The target was the Fe-only/vanadium nitrogenase subunit delta from Desulfobacter.

Target sequence: MMKDKIEAVVNYIQERCLWQFVSRSWDREENIQGIMEMAVSLFNDEKVVLETDYDRCWFADAKIFISDVKRLFSWSKDLTKEEAKALFTGVKDRMLEITVEKSRNEELNVPYY

Starting minibinder sequence: MTEKQRELLKEFKELLAKAYAKGYEILDERGDEEAAVALHRYYSSVKKRTVKKIVENPDPDRDEILEKARELLEAAERGDEEELKRLARSA

All structures and outcomes described here were predicted by computation and assessed at the binding interface, rather than measured.

The first candidate, S44R in helix 2 of the binder, ranked far worse than the starting design. The serine had formed a hydrogen bond with target Q20, whereas the arginine variant could not be placed on the target with confidence. A long, charged side chain probably did not fit where the small hydroxyl had sat. The starting sequence remained the working design.

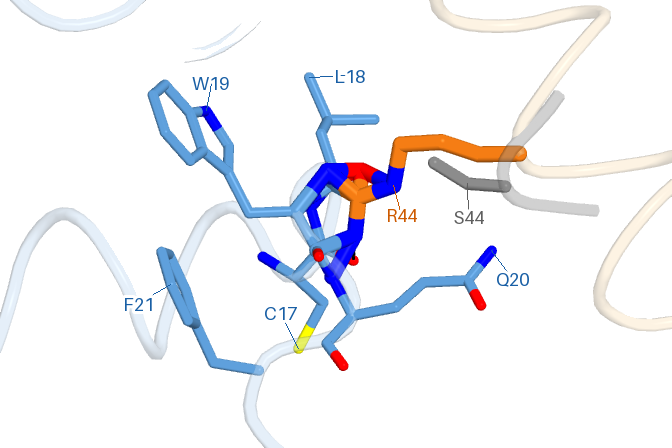
Binder mutation S44R, with the old side chain in gray, the new one in orange and target residues C17, L18, W19, Q20 and F21 in blue. Throughout, dashed lines are the polar contacts of just the one model drawn; a bond that most other predictions lack is treated as absent in the text.

A17M, in helix 1, was predicted to weaken binding and was dropped. Alanine had rested against target Y54. Methionine kept that contact and reached target C57, while binder K13 gained a hydrogen bond to Y54. These additions did not account for the decline, although the longer side chain may have crowded a closely fitted spot.

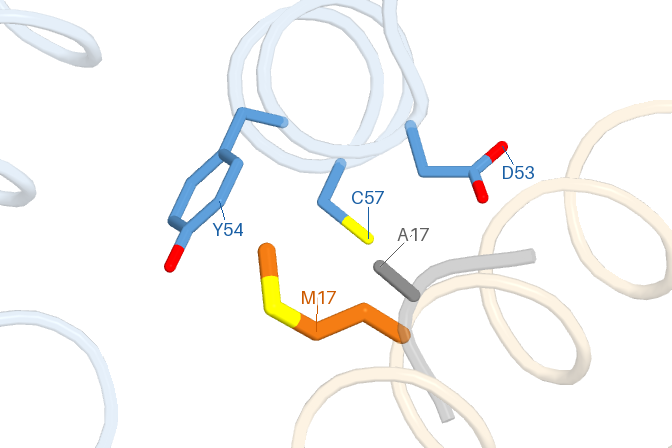
A17M on the binder, shown with target D53, Y54 and C57.

A17V, at the same position, ranked worse than the working design. Valine touched target D53, Y54 and C57, and binder F12 came against target W26. Both replacements had thus added contacts yet fared worse, suggesting that the helix needed a very small side chain here to lie well against the target. Alanine was retained.

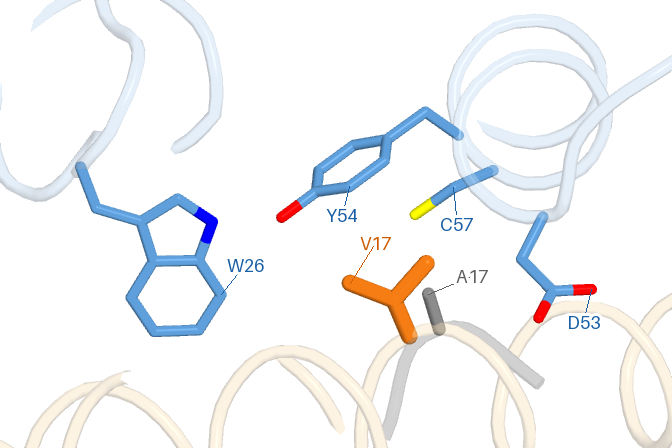
A17V on the binder, with target W26, D53, Y54 and C57.

With K48E, in helix 2, the modelled interaction became stronger. Neither lysine nor glutamate made a persistent contact with the target, so direct contacts did not explain the gain. Reversing the charge may have improved longer-range electrostatics, which can act without side chains touching. K48E was carried forward into the working design.

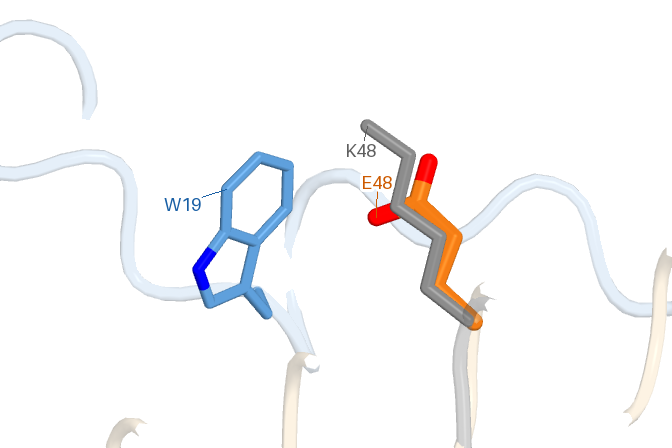
Binder mutation K48E and target W19.

Adding H40S, also in helix 2, made the design more likely to bind, by the model. Histidine had formed a hydrogen bond with target D61 and lain against both D61 and target I64; serine kept only the hydrogen bond. Elsewhere, binder Y20 settled against D61 and binder E48 against target R24, while binder M1 lost its contact with target Y113. The smaller residue plausibly let its neighbours fit more closely while still satisfying the carboxylate. The working design became K48E+H40S.

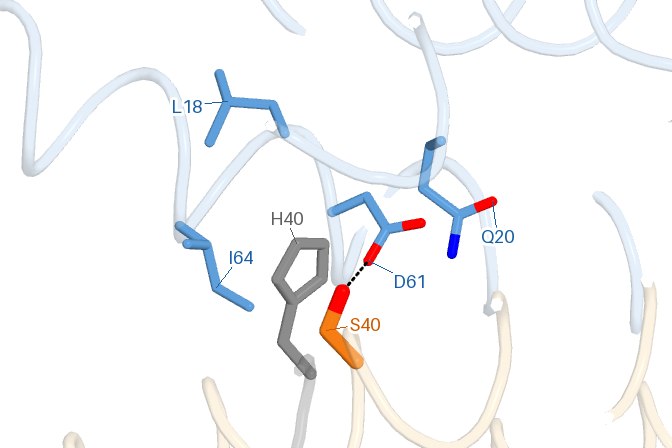
H40S on the binder, shown with target L18, Q20, D61 and I64.

K52W, further along helix 2, ranked about the same as this working design and was not adopted. Lysine had only grazed target Y112, whereas tryptophan lay against target V110 and P111. Extra nonpolar contact near the target's C-terminus brought no evident benefit, perhaps because it fell outside the main interface.

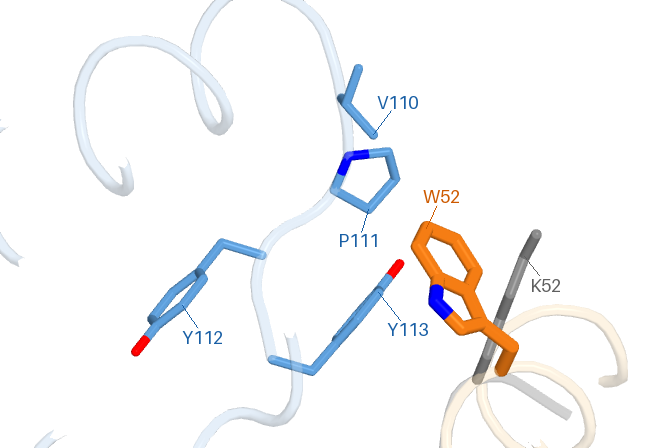
K52W on the binder, alongside target V110, P111, Y112 and Y113.

The helix 1 mutation K18R left predicted binding essentially unchanged. Arginine leaned on target D53 as lysine had, and neither formed a salt bridge with it. The exchange preserved both the positive charge and the contact, which fitted the even result. Lysine stayed in the working design.

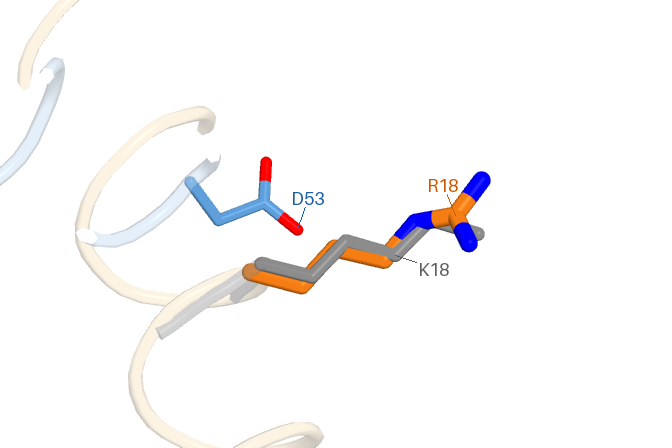
Binder mutation K18R beside target D53.

Back at position 52, K52L made no appreciable difference to the ranking and was set aside. Leucine gave up the lysine's faint contact with target Y112 and found no lasting partner. Since lysine, tryptophan and leucine fared alike, this position appeared to contribute little.

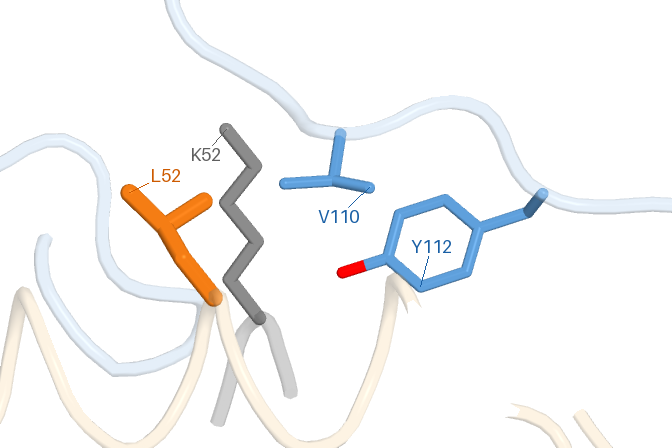
K52L on the binder, with target V110 and Y112.

The candidate carrying E33Q, near the start of helix 2, was about as likely to bind as the working design, by the model. Glutamate had brushed target R71; glutamine instead brushed target I64 and S67, and binder M1 regained its contact with target Y113. Any attraction between the glutamate and R71 seemed too marginal to matter. The mutation was not kept.

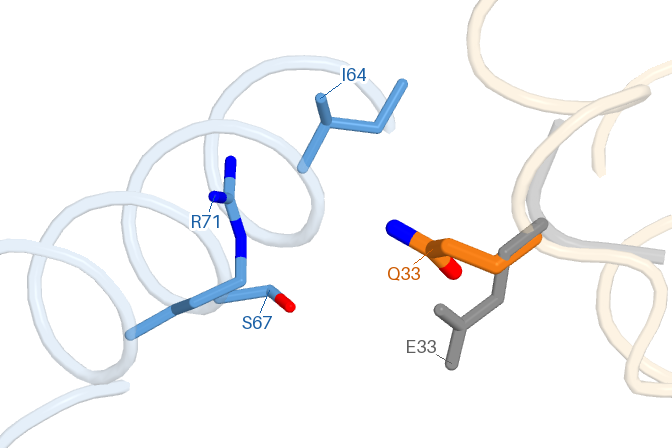
E33Q on the binder, shown with target I64, S67 and R71.

V37T, in helix 2, neither strengthened nor weakened the modelled interaction. Threonine has nearly the shape of valine, with a hydroxyl replacing a methyl group, and it sat against target I64 just as valine had. Shape may have mattered more here than strictly nonpolar character. Valine was retained.

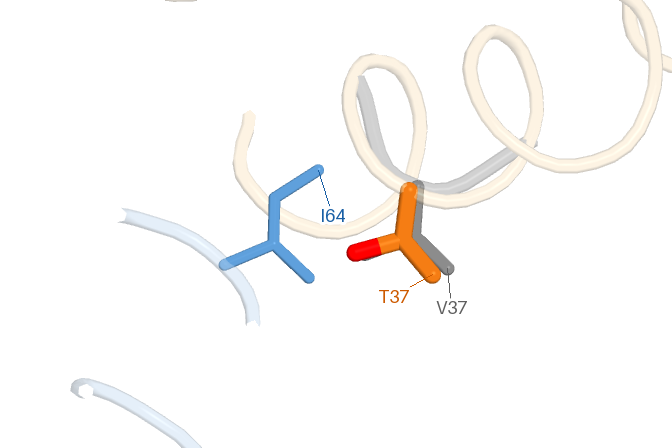
Binder mutation V37T next to target I64.

A21L, in helix 1, was predicted to weaken binding greatly and was rejected. Alanine had been tucked against target R56, but with leucine the model found no reliable arrangement of the complex. As at binder position 17, the likely reason was that the binder and target helices approached too closely to admit a larger side chain.

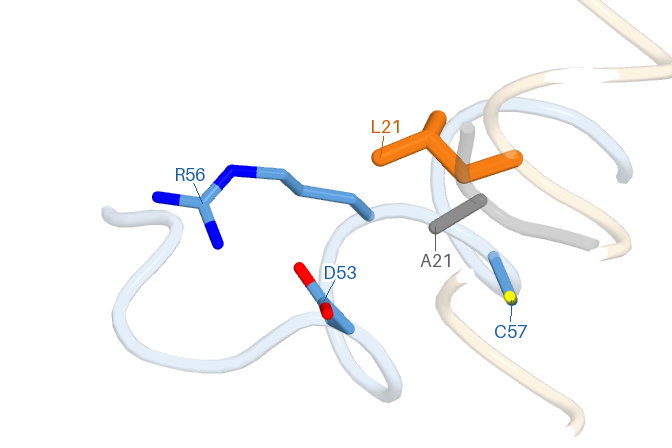
A21L on the binder, with target D53, R56 and C57.

K13R, earlier in helix 1, ranked level with the working design. The lysine had formed salt bridges with target D27 and E30 in the starting complex, but in the working design it only rested on target W26. Arginine kept that contact, reached target Y54 and restored the salt bridges. These pairings may have yielded little because charged groups must shed water to form them. The mutation was not carried forward.

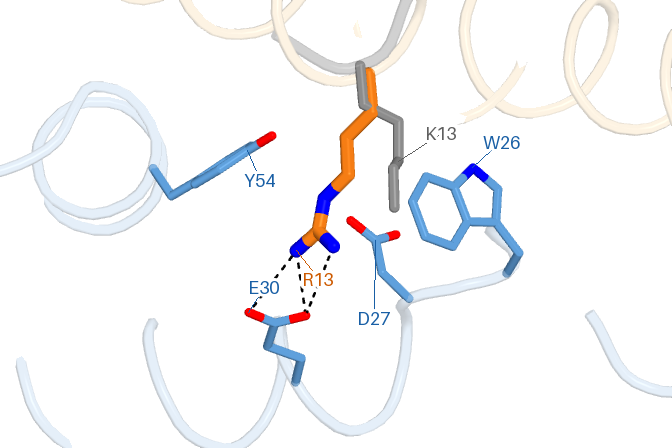
K13R on the binder, shown with target W26, D27, E30 and Y54.

Predicted binding held steady with K18L, which was not adopted. Leucine took over the lysine's contact with target D53, and binder E25 gained a salt bridge to target R56. Together with K18R, this suggested that position 18 did not require a positive charge, despite its acidic neighbour on the target.

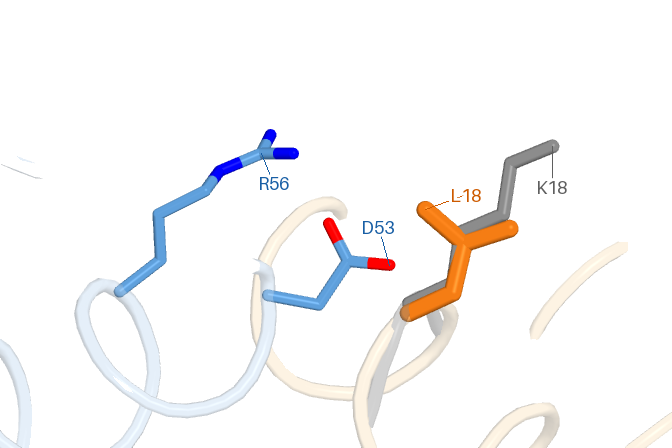
Binder mutation K18L with target D53 and R56.

E33D left the ranking about where it had been, so glutamate stayed. Aspartate kept the negative charge on a shorter side chain, but lost the glancing contact with target R71 and made no stable replacement. Like E33Q, it pointed to a minor role for this end of helix 2.

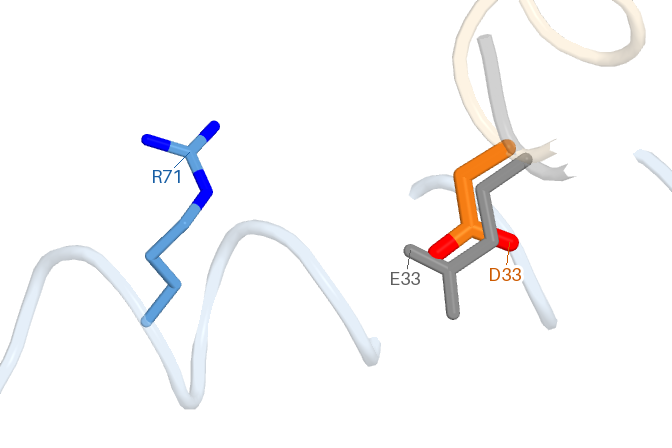
E33D on the binder, shown with target R71.

With R41T, in the middle of helix 2, the modelled interaction was much as before. Arginine had lain against target W19, which the shorter threonine scarcely reached. Arginine often sits well on aromatic rings, but this particular contact appeared dispensable. The working design was unchanged.

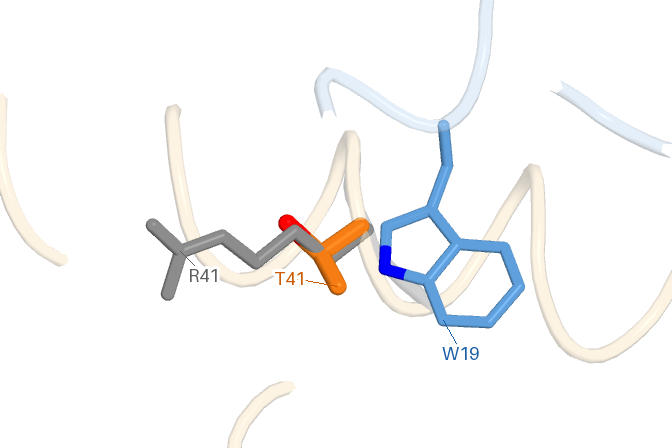
Binder mutation R41T beside target W19.

E48M replaced the glutamate introduced earlier and was, by the model, about equally likely to bind. Methionine lost the contact with target R24 and held no other consistently. Because a neutral residue served as well as an acidic one, the gain from K48E may have come mainly from removing the lysine's positive charge near R24. Glutamate was kept.

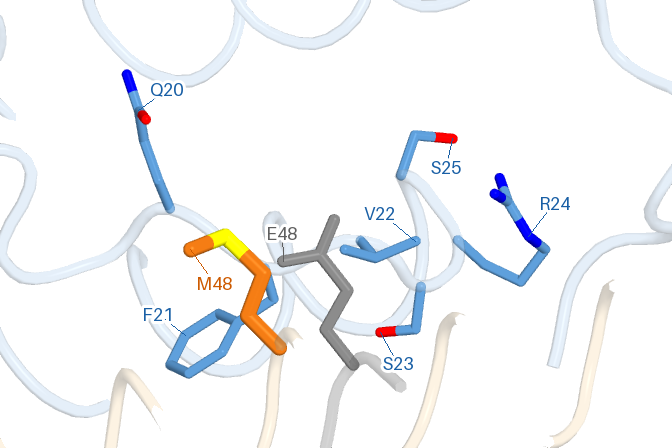
E48M on the binder, with the target segment from Q20 to S25, including R24.

Trimming a helix 1 side chain with L9A had no clear effect on predicted binding. Leucine had only skimmed target W26 in the working design, and alanine made no sustained contact, while binder E14 came to rest on target Y54. The leucine therefore seemed peripheral to the interface, though removing it offered no advantage and it stayed.

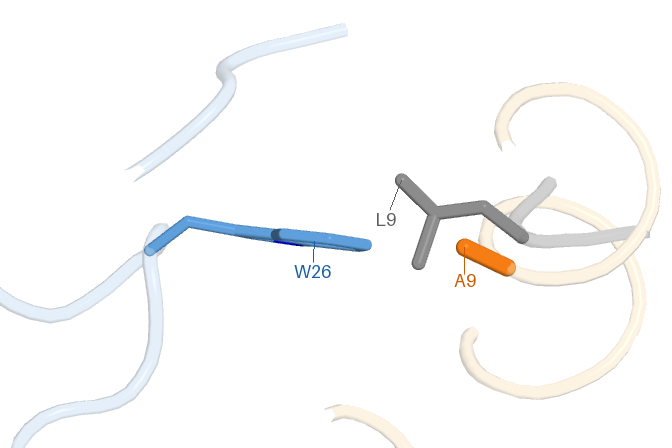
Binder mutation L9A and target W26.

Y43Q, in helix 2, ranked on a par with the working design and was not taken up. The tyrosine had pressed against target C57, whereas glutamine made only slight contact with target D61. Losing the ring carried no apparent cost, perhaps because binder Y20 also covered C57.

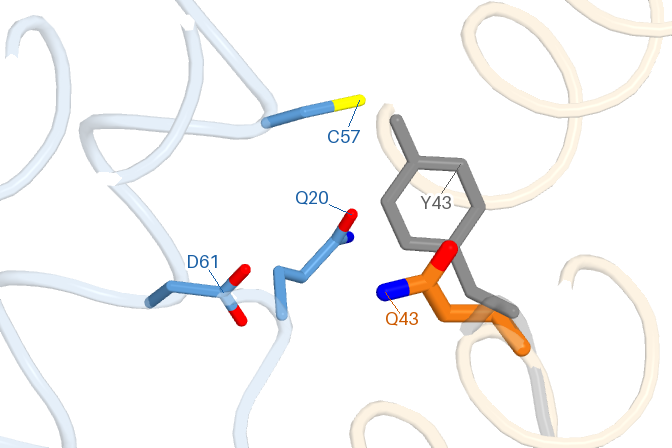
Y43Q on the binder, shown with target Q20, C57 and D61.

S44N produced no real change in the modelled interaction. In the working design, serine lay against target W19 and formed a hydrogen bond with its backbone. Asparagine contacted target Q20 instead, and binder K13 lost its contact with target W26. Set beside S44R, this suggested that the site accepted a compact, neutral polar residue even without that hydrogen bond, but not a long, charged one. Serine was retained.

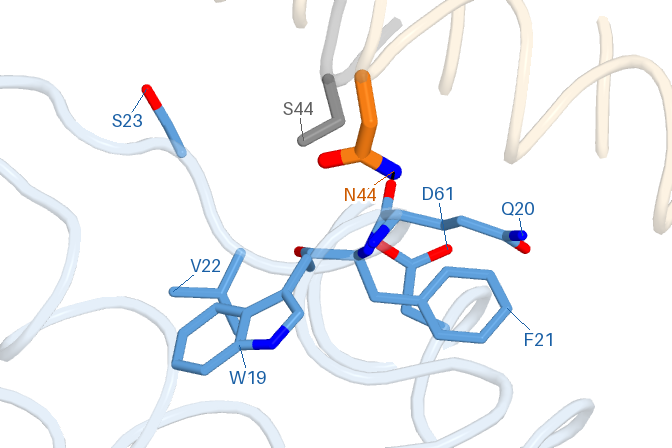
S44N on the binder, with target W19, Q20, F21, V22, S23 and D61.

The best design overall was K48E+H40S, which ranked far better than the starting design and had a confidently predicted interface.

Final sequence: MTEKQRELLKEFKELLAKAYAKGYEILDERGDEEAAVALSRYYSSVKERTVKKIVENPDPDRDEILEKARELLEAAERGDEEELKRLARSA

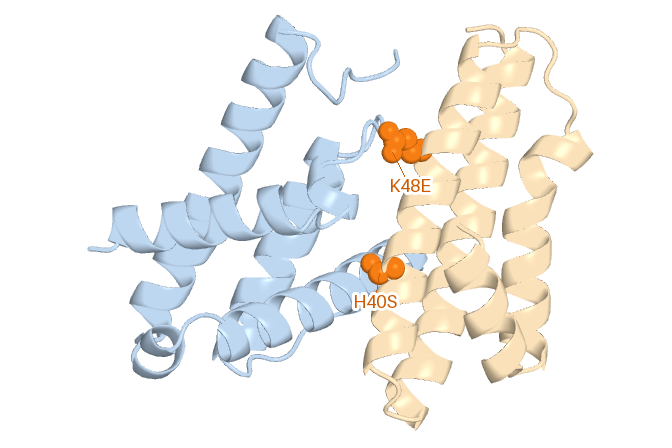
The whole final complex, with the target in pale blue, the binder in pale orange and the mutated binder side chains S40 and E48 as orange spheres.

The predictions favored a binder that laid two helices across the target's helical stretch from D53 to I64 and its neighbouring residues W19, R24, W26 and D27. On binder helix 1, A17 and A21 fitted against target Y54 and R56, and alanine was preferred to each larger residue tried. Binder Y20 covered target C57, A60 and D61 and formed a hydrogen bond with D61, while binder Y24 covered target A60 and I64. Salt bridges joined binder D28 to target K63 and binder K47 to target D27, and binder V51 shared target W26 with binder K13. Binder Y20, Y24, D28, K47 and V51 were never mutated, so the case for their aromatic, charged or nonpolar side chains rested on contacts alone.

On helix 2, the predictions favored a small hydrogen-bonding residue at position 40 facing target D61, a compact polar residue at 44 near target W19 and Q20, and an acidic or neutral residue at 48 near target R24. Binder positions 9, 13, 18, 33, 37, 41, 43 and 52 tolerated the individual mutations tried without improving, even when new contacts appeared. The features to avoid, by the model, were added bulk at 17 or 21, arginine at 44, histidine in place of serine at 40, and lysine at 48.